Scientist: What surface does the binder cover on this target, a PIN domain-containing protein from Umezawaea?

Colleague: A patch of strand flanked by loops and a little helix, mixing hydrophobic side chains, acidic groups and exposed backbone. The structures and outcomes we are discussing are all computed, and none reflects a measured affinity.

Scientist: Here is the target sequence: MSLPRALLLDSSFLVAYERERNPRLAQAVVVQAITTDRPLIVPALSLLAAGLHLNGHHPDLSWVLDDPAGPIDVLTLSATNALETGQQAAQADPPDLVALEVAQIVVEAAGSPIVVMTYEPKLYAGTALHVIDMQPR

The binder is a nanobody, numbered sequentially along its chain, and it starts as: EVQLVESGGGLVQAGESLRLSCAASGSIANALSAGWYRQPPGKQREGVAAIRQDGSLVYAESVKGRFAISKANAKNTVYLQMNSLRPEDTAVYYCKVKLLTGIYWGQGTQVTVSS

Predicted complex (target, then binder):
């Protein structure tokens, strides 16, 4: 029996998790994943980018990340891959924090059974990553 | 695919100690998290302790100061040292390891603490 793909939550998702009201789609996705024991992963650079955007106001993210039940795990920026992540991001125009976030995901998680949950699917154009577009249509 | 096997459970008196072990069939060095959950009789499973990928430790408030989690990467094993055990610590204890490939659970080991 194959395992379900882990949900990888990028910075646009994390900002929505904190800010969405009526409906709270991002929070609903997290609840559904918890109830079905589906892995939830946040890249460290996605968390950093979300923190910058939220300007220190993120009580919902802080609560869920500090939960000892551990529903969301942070994918660290490994020492092995840090220079490769920077090299990958340097090819972007501009090579900004968003480019670093995408690069971490490509370097650290491409080839793993993951799907990126994002409100900005265009950021992943040209990558081999599987992406779910959270934007309403 | 990783298999997890817990050991070290048993029947003990209140105030005594036990050490649980969880042997993994594969590498856990880069696990996103590794930890212990427990299911007390008639209650839902609850988190007890975890080691995050950055090495930080998380404990349930009810076990802080009494339980210590550790991981031996060379042995692919996670440990839970349980000191000053109480009857309310009675539960089936489960090992959980989260990897990029998925979440893996052990089959559980019974811990019973009598007064």

How do they meet?

Colleague: In the binder's CDR1, Leu32 lies against target Ile41, Asp73 and Leu75, and Ser33 hydrogen-bonds to Asp73. CDR2 reaches target Leu65, Pro68 and Thr76, while framework Tyr37 bonds to the backbone of target Ala69. In CDR3, Lys98 forms a salt bridge with target Asp73, Leu100 meets Ser112, and Ile103 covers Asp37 and Pro39. Each design is compared with the best so far, the parent sequence.

Scientist: What does Gly102Leu in CDR3 do?

Colleague: It comes out behind in the prediction. The glycine only grazes target Pro39, and with leucine the model cannot place the binder reliably. The loop may need glycine's flexibility or small size.

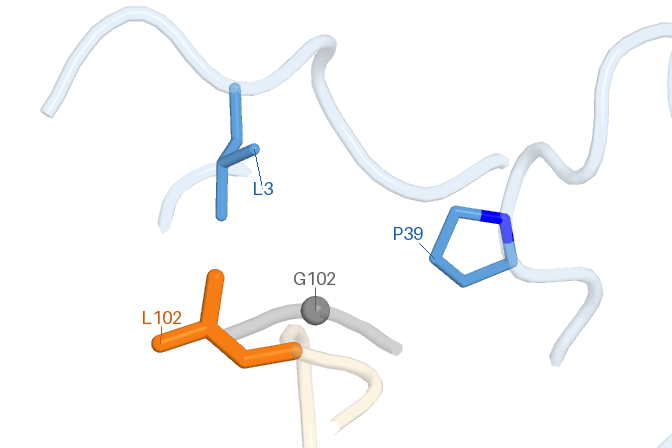
Gly102Leu near target Leu3 and Pro39, with the old side chain gray, the new one orange and target residues blue. Here and below, any dashes link polar atoms that lie close in one sampled model; the discussion ignores those that don't recur across predictions.

Scientist: And Leu100Tyr, in the same loop?

Colleague: That design is far more likely to bind, by the model. Leucine rests on target Ser112 alone, whereas tyrosine spreads across Ala6, Ile41, Ser112, Pro113 and Ile114, and its backbone bonds to that of Ala6. The ring probably fills a largely hydrophobic patch that leucine leaves open. Elsewhere, binder Asp54 gains a hydrogen bond to target Thr76, while binder Arg52 and Gln53 lose their bonds to the target backbone. Tyr100 joins the parent sequence.

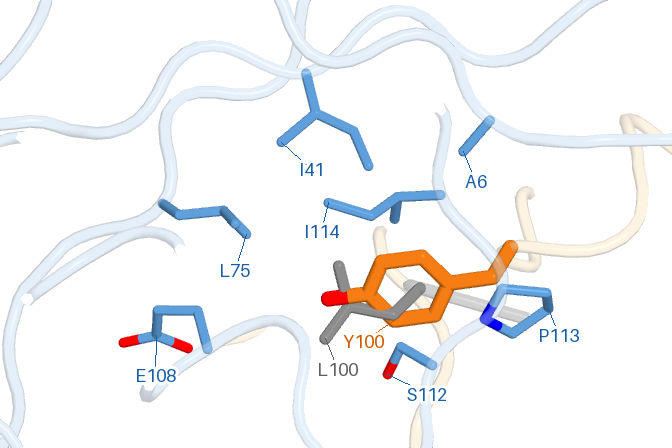
Leu100Tyr among target Ala6, Ile41, Ser112, Pro113 and Ile114.

Scientist: How about Leu32Val in CDR1?

Colleague: It falls far behind in the prediction. In the parent sequence, leucine touches target Pro39, Ile41 and Asp73, but valine yields no dependable binding arrangement. Being shorter and branched next to the backbone, it may fail to reach the strand.

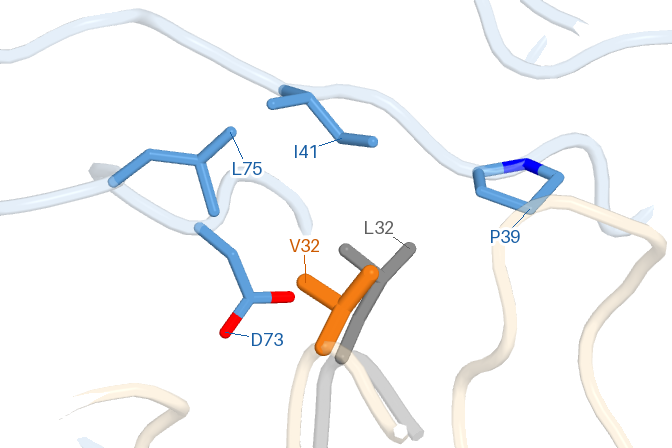
Leu32Val beside target Pro39, Ile41, Asp73 and Leu75.

Scientist: What happens with Tyr100Trp?

Colleague: By the model, binding becomes much less likely. Tyrosine fits between target Ala6, Ile41 and the Ser112 loop, while tryptophan leaves the binder's position uncertain. I suspect its double ring is too bulky for that space.

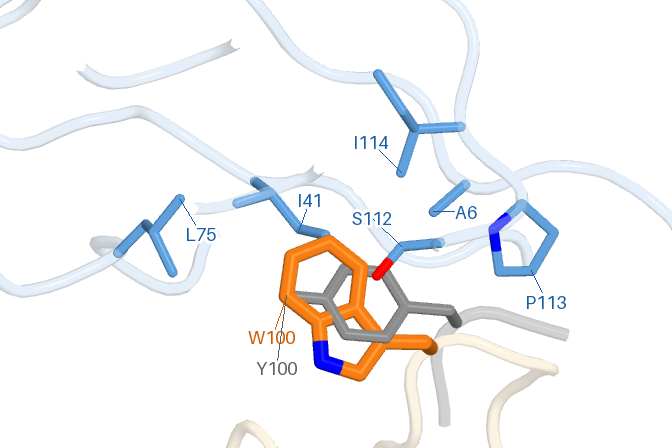
Tyr100Trp with target Ala6, Ile41, Ser112, Pro113 and Ile114.

Scientist: And Tyr100Phe?

Colleague: The prediction puts it behind. Phenylalanine keeps target Ile41, Ser112 and Ile114 and adds Leu75 and Ala109, but it leaves Ala6 and Pro113. Binder Gln53 gains contacts, and binder Asp54 loses its bond to target Thr76. The lost Ala6 hydrogen bond runs between backbones, so any part played by tyrosine's hydroxyl is probably indirect, perhaps in orienting the ring.

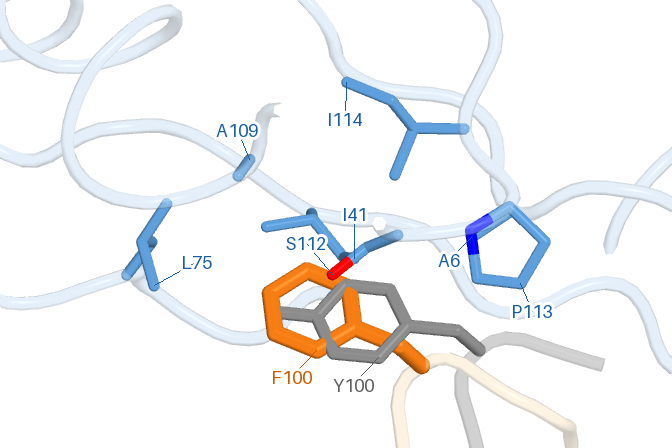
Tyr100Phe near target Ala6, Ile41, Leu75, Ala109 and Ile114.

Scientist: Further along CDR3, how does Ile103Leu fare?

Colleague: It comes out far behind in the prediction. Both side chains lie on target Asp37 and Pro39, and the only addition is binder Asp54 touching target Thr76, so the contacts don't explain the drop. Isoleucine branches at the beta carbon and leucine farther out, which might matter to the loop's shape.

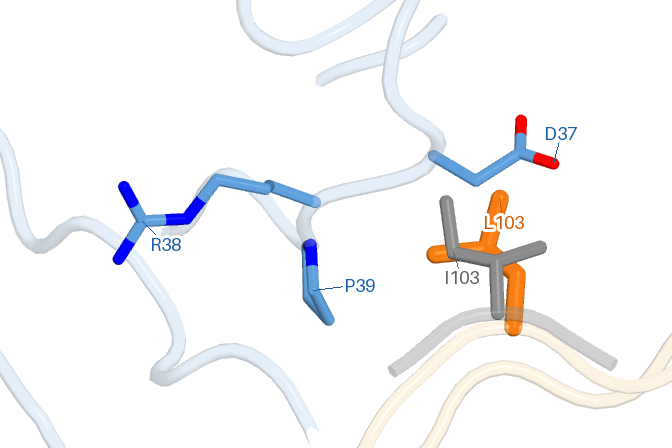
Ile103Leu against target Asp37, Arg38 and Pro39.

Scientist: What about Gly102Arg?

Colleague: Much less likely to bind, by the model. Glycine just brushes target Asp37 and Pro39. Arginine could in principle pair with the aspartate, yet no clear complex emerges. As with leucine, a side chain here may crowd or distort the loop.

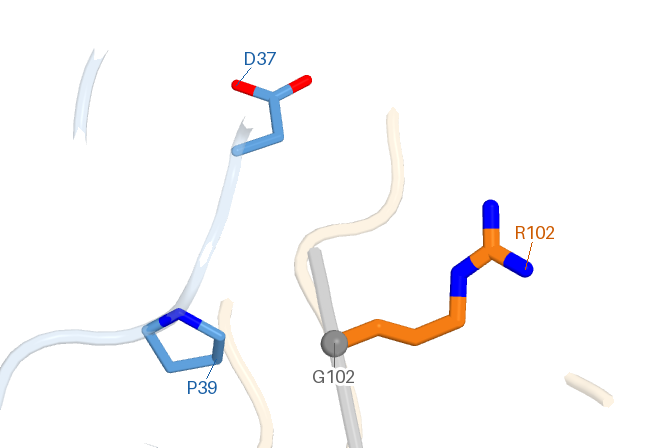
Gly102Arg next to target Asp37 and Pro39.

Scientist: Suppose we combine Leu32Ala+Tyr100Phe?

Colleague: The pair lands far behind in the prediction. Binder Leu32 and Tyr100 both lean on target Ile41, and with both replaced the model finds no settled placement. Phe100 alone costs less, so shortening Leu32 probably adds to the damage, in keeping with the valine result.

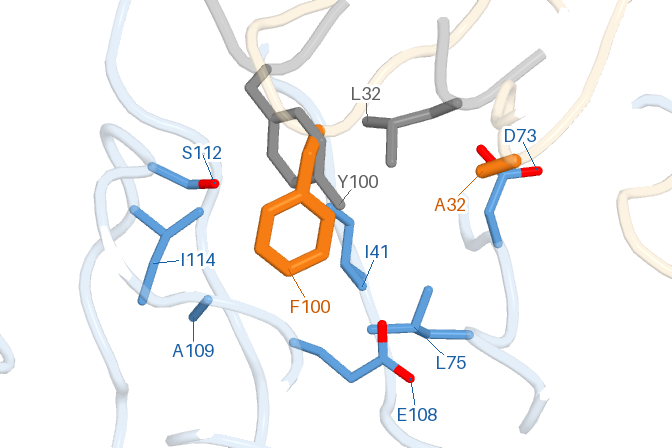
Leu32Ala+Tyr100Phe around target Ile41, Asp73, Leu75, Ser112 and Ile114.

Scientist: How does Ile103Val do?

Colleague: It comes out ahead in the prediction. Valine keeps isoleucine's contacts with target Asp37 and Pro39 and adds a backbone-to-backbone hydrogen bond with Asp37. It retains the beta branch that leucine lacks, and being smaller it may let the chains draw closer. Binder Tyr100 lets go of target Ala6, so that contact appears dispensable. Val103 is carried forward.

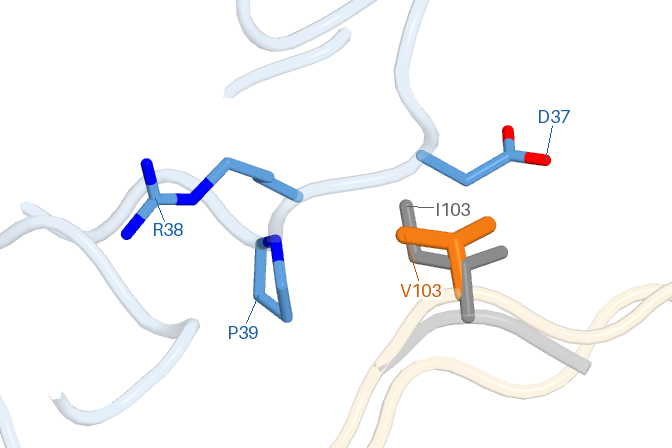
Ile103Val beside target Asp37, Arg38 and Pro39.

Scientist: Over in CDR2, what comes of Asp54Glu?

Colleague: The prediction is essentially unchanged. In this parent sequence, aspartate only skims target Thr76, and glutamate does the same. The extra length keeps the charge and finds no new partner, so Asp54 stays.

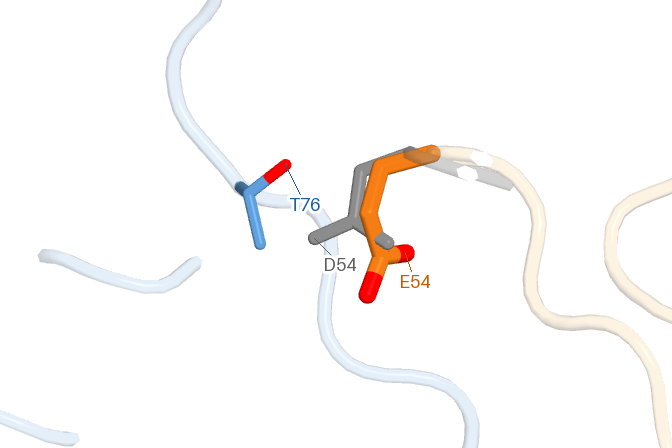
Asp54Glu near target Thr76.

Scientist: And Arg52Thr?

Colleague: The model makes it far less likely to bind. Neither residue has a lasting contact with the target here, and the only gain is binder Tyr100 touching target Pro113, so the interface offers no explanation. Arginine may support the shape of CDR2, but that is a guess.

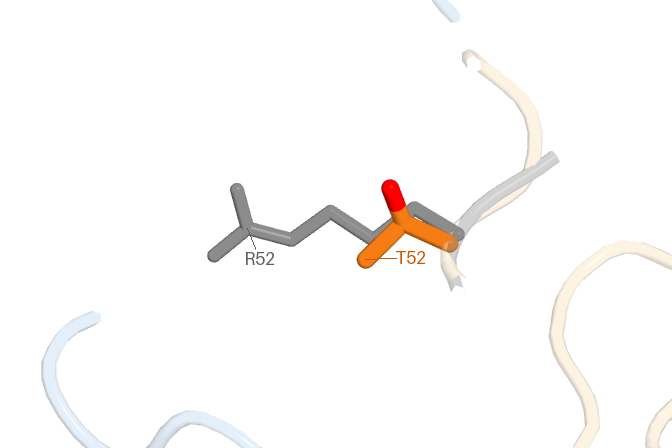
Arg52Thr, with no target residue close enough to be drawn.

Scientist: What does Val58Lys do in that region?

Colleague: It comes out about level in the prediction. Valine touches only target Pro68, while lysine runs along Asp66, Asp67 and Pro68 and bonds to the backbones of Leu65 and Asp66. The cost of pinning down a flexible, charged side chain may offset those additions. The parent sequence keeps valine.

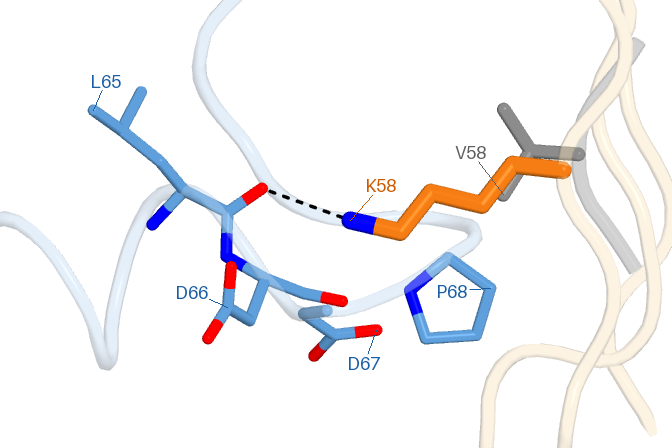
Val58Lys alongside target Leu65, Asp66, Asp67 and Pro68.

Scientist: And Val58Lys+Lys98Ser together?

Colleague: This design moves far ahead in the prediction. Lys58 keeps valine's contact with target Pro68 and bonds to the Asp66 backbone. In CDR3, Lys98 gives up its salt bridge with target Asp73 and its bonds to the Gly70 and Pro71 backbones. Ser98 hydrogen-bonds to Asp73 instead, and binder Lys96 takes over the bond to Gly70.

Since Lys58 alone makes little difference, serine probably drives the gain, though it may depend on the pairing. A short polar group might satisfy Asp73 with less crowding. Both changes enter the parent sequence.

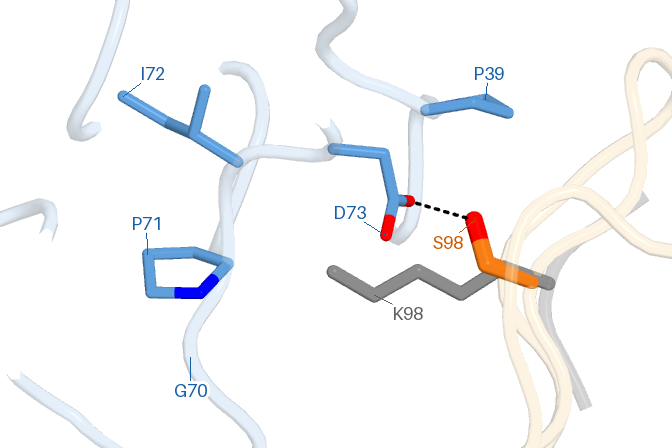
The Lys98Ser change near target Pro39, Gly70, Pro71, Ile72 and Asp73.

Scientist: How does Asp54Phe turn out?

Colleague: Far less likely to bind, by the model. Aspartate now hydrogen-bonds to target Thr76, and phenylalanine trades that for packing against Thr76 and Leu77. Binder Arg52 gains bonds to the backbones of target Asp67 and Pro68, and binder Gln53 touches target Leu75, without making up the loss. Since glutamate is tolerated earlier, this spot seems to prefer a polar or acidic group.

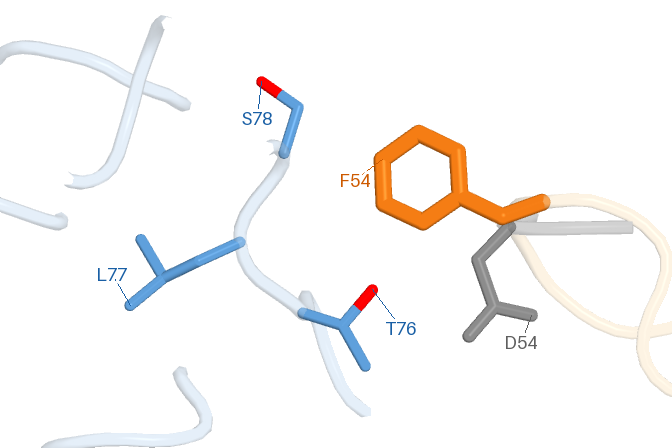
Asp54Phe by target Thr76, Leu77 and Ser78.

Scientist: What about Thr101Gly+Gly102Tyr in CDR3?

Colleague: The prediction leaves it far behind. Both original residues lightly touch target Arg5, and Gly102 also skims Asp37 and Pro39. After the changes, the model cannot say with confidence where the binder sits. Their effects can't be separated, though the result fits the other replacements of Gly102.

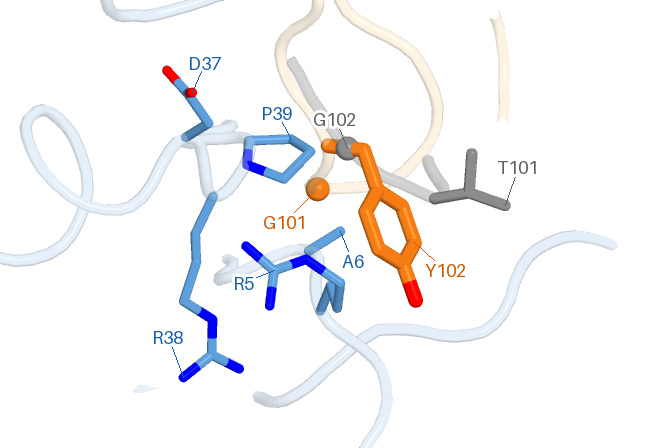
Thr101Gly+Gly102Tyr laid onto the earlier design's pose, near target Arg5, Ala6, Asp37, Arg38 and Pro39.

Scientist: Which design is best overall?

Colleague: The one carrying Val58Lys+Lys98Ser+Leu100Tyr+Ile103Val. It is far ahead of the start in the prediction, and its interface is modelled with confidence.

Its sequence is: EVQLVESGGGLVQAGESLRLSCAASGSIANALSAGWYRQPPGKQREGVAAIRQDGSLKYAESVKGRFAISKANAKNTVYLQMNSLRPEDTAVYYCKVSLYTGVYWGQGTQVTVSS

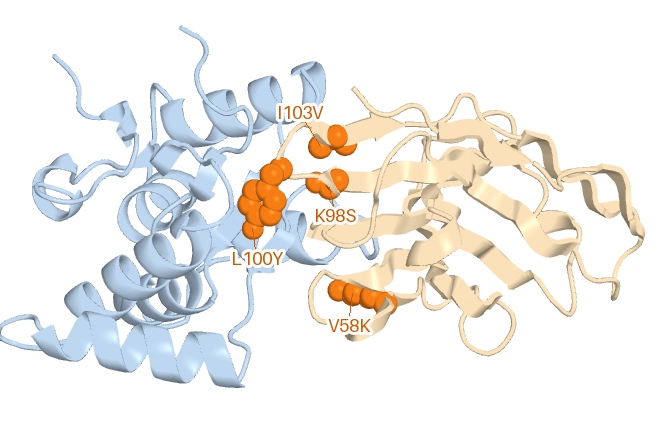
The whole final complex, with the target pale blue, the binder pale orange and side chains that differ from the start as orange spheres.

Scientist: So what does this target want from a binder?

Colleague: The predictions favor covering target Ile41 with well-fitted side chains: leucine at binder position 32 and tyrosine at 100, which also reaches target Ser112 and Ile114. They favor small hydrogen-bond donors for target Asp73, here Ser33 and Ser98, the latter in company with Lys58. At binder position 103, a small beta-branched residue suits target Asp37 and Pro39.

Around that core, binder Tyr37, Lys58 and Lys96 bond to exposed backbone between target Asp66 and Gly70. Binder Asp54 bonds to target Thr76, and framework Trp105 to target Asp37.

The predictions argue against shortening binder Leu32, replacing Gly102, or using tryptophan or phenylalanine at 100, leucine at 103, phenylalanine at 54 or threonine at 52. At this site they favor a close fit, and extra contacts alone are a poor guide to it.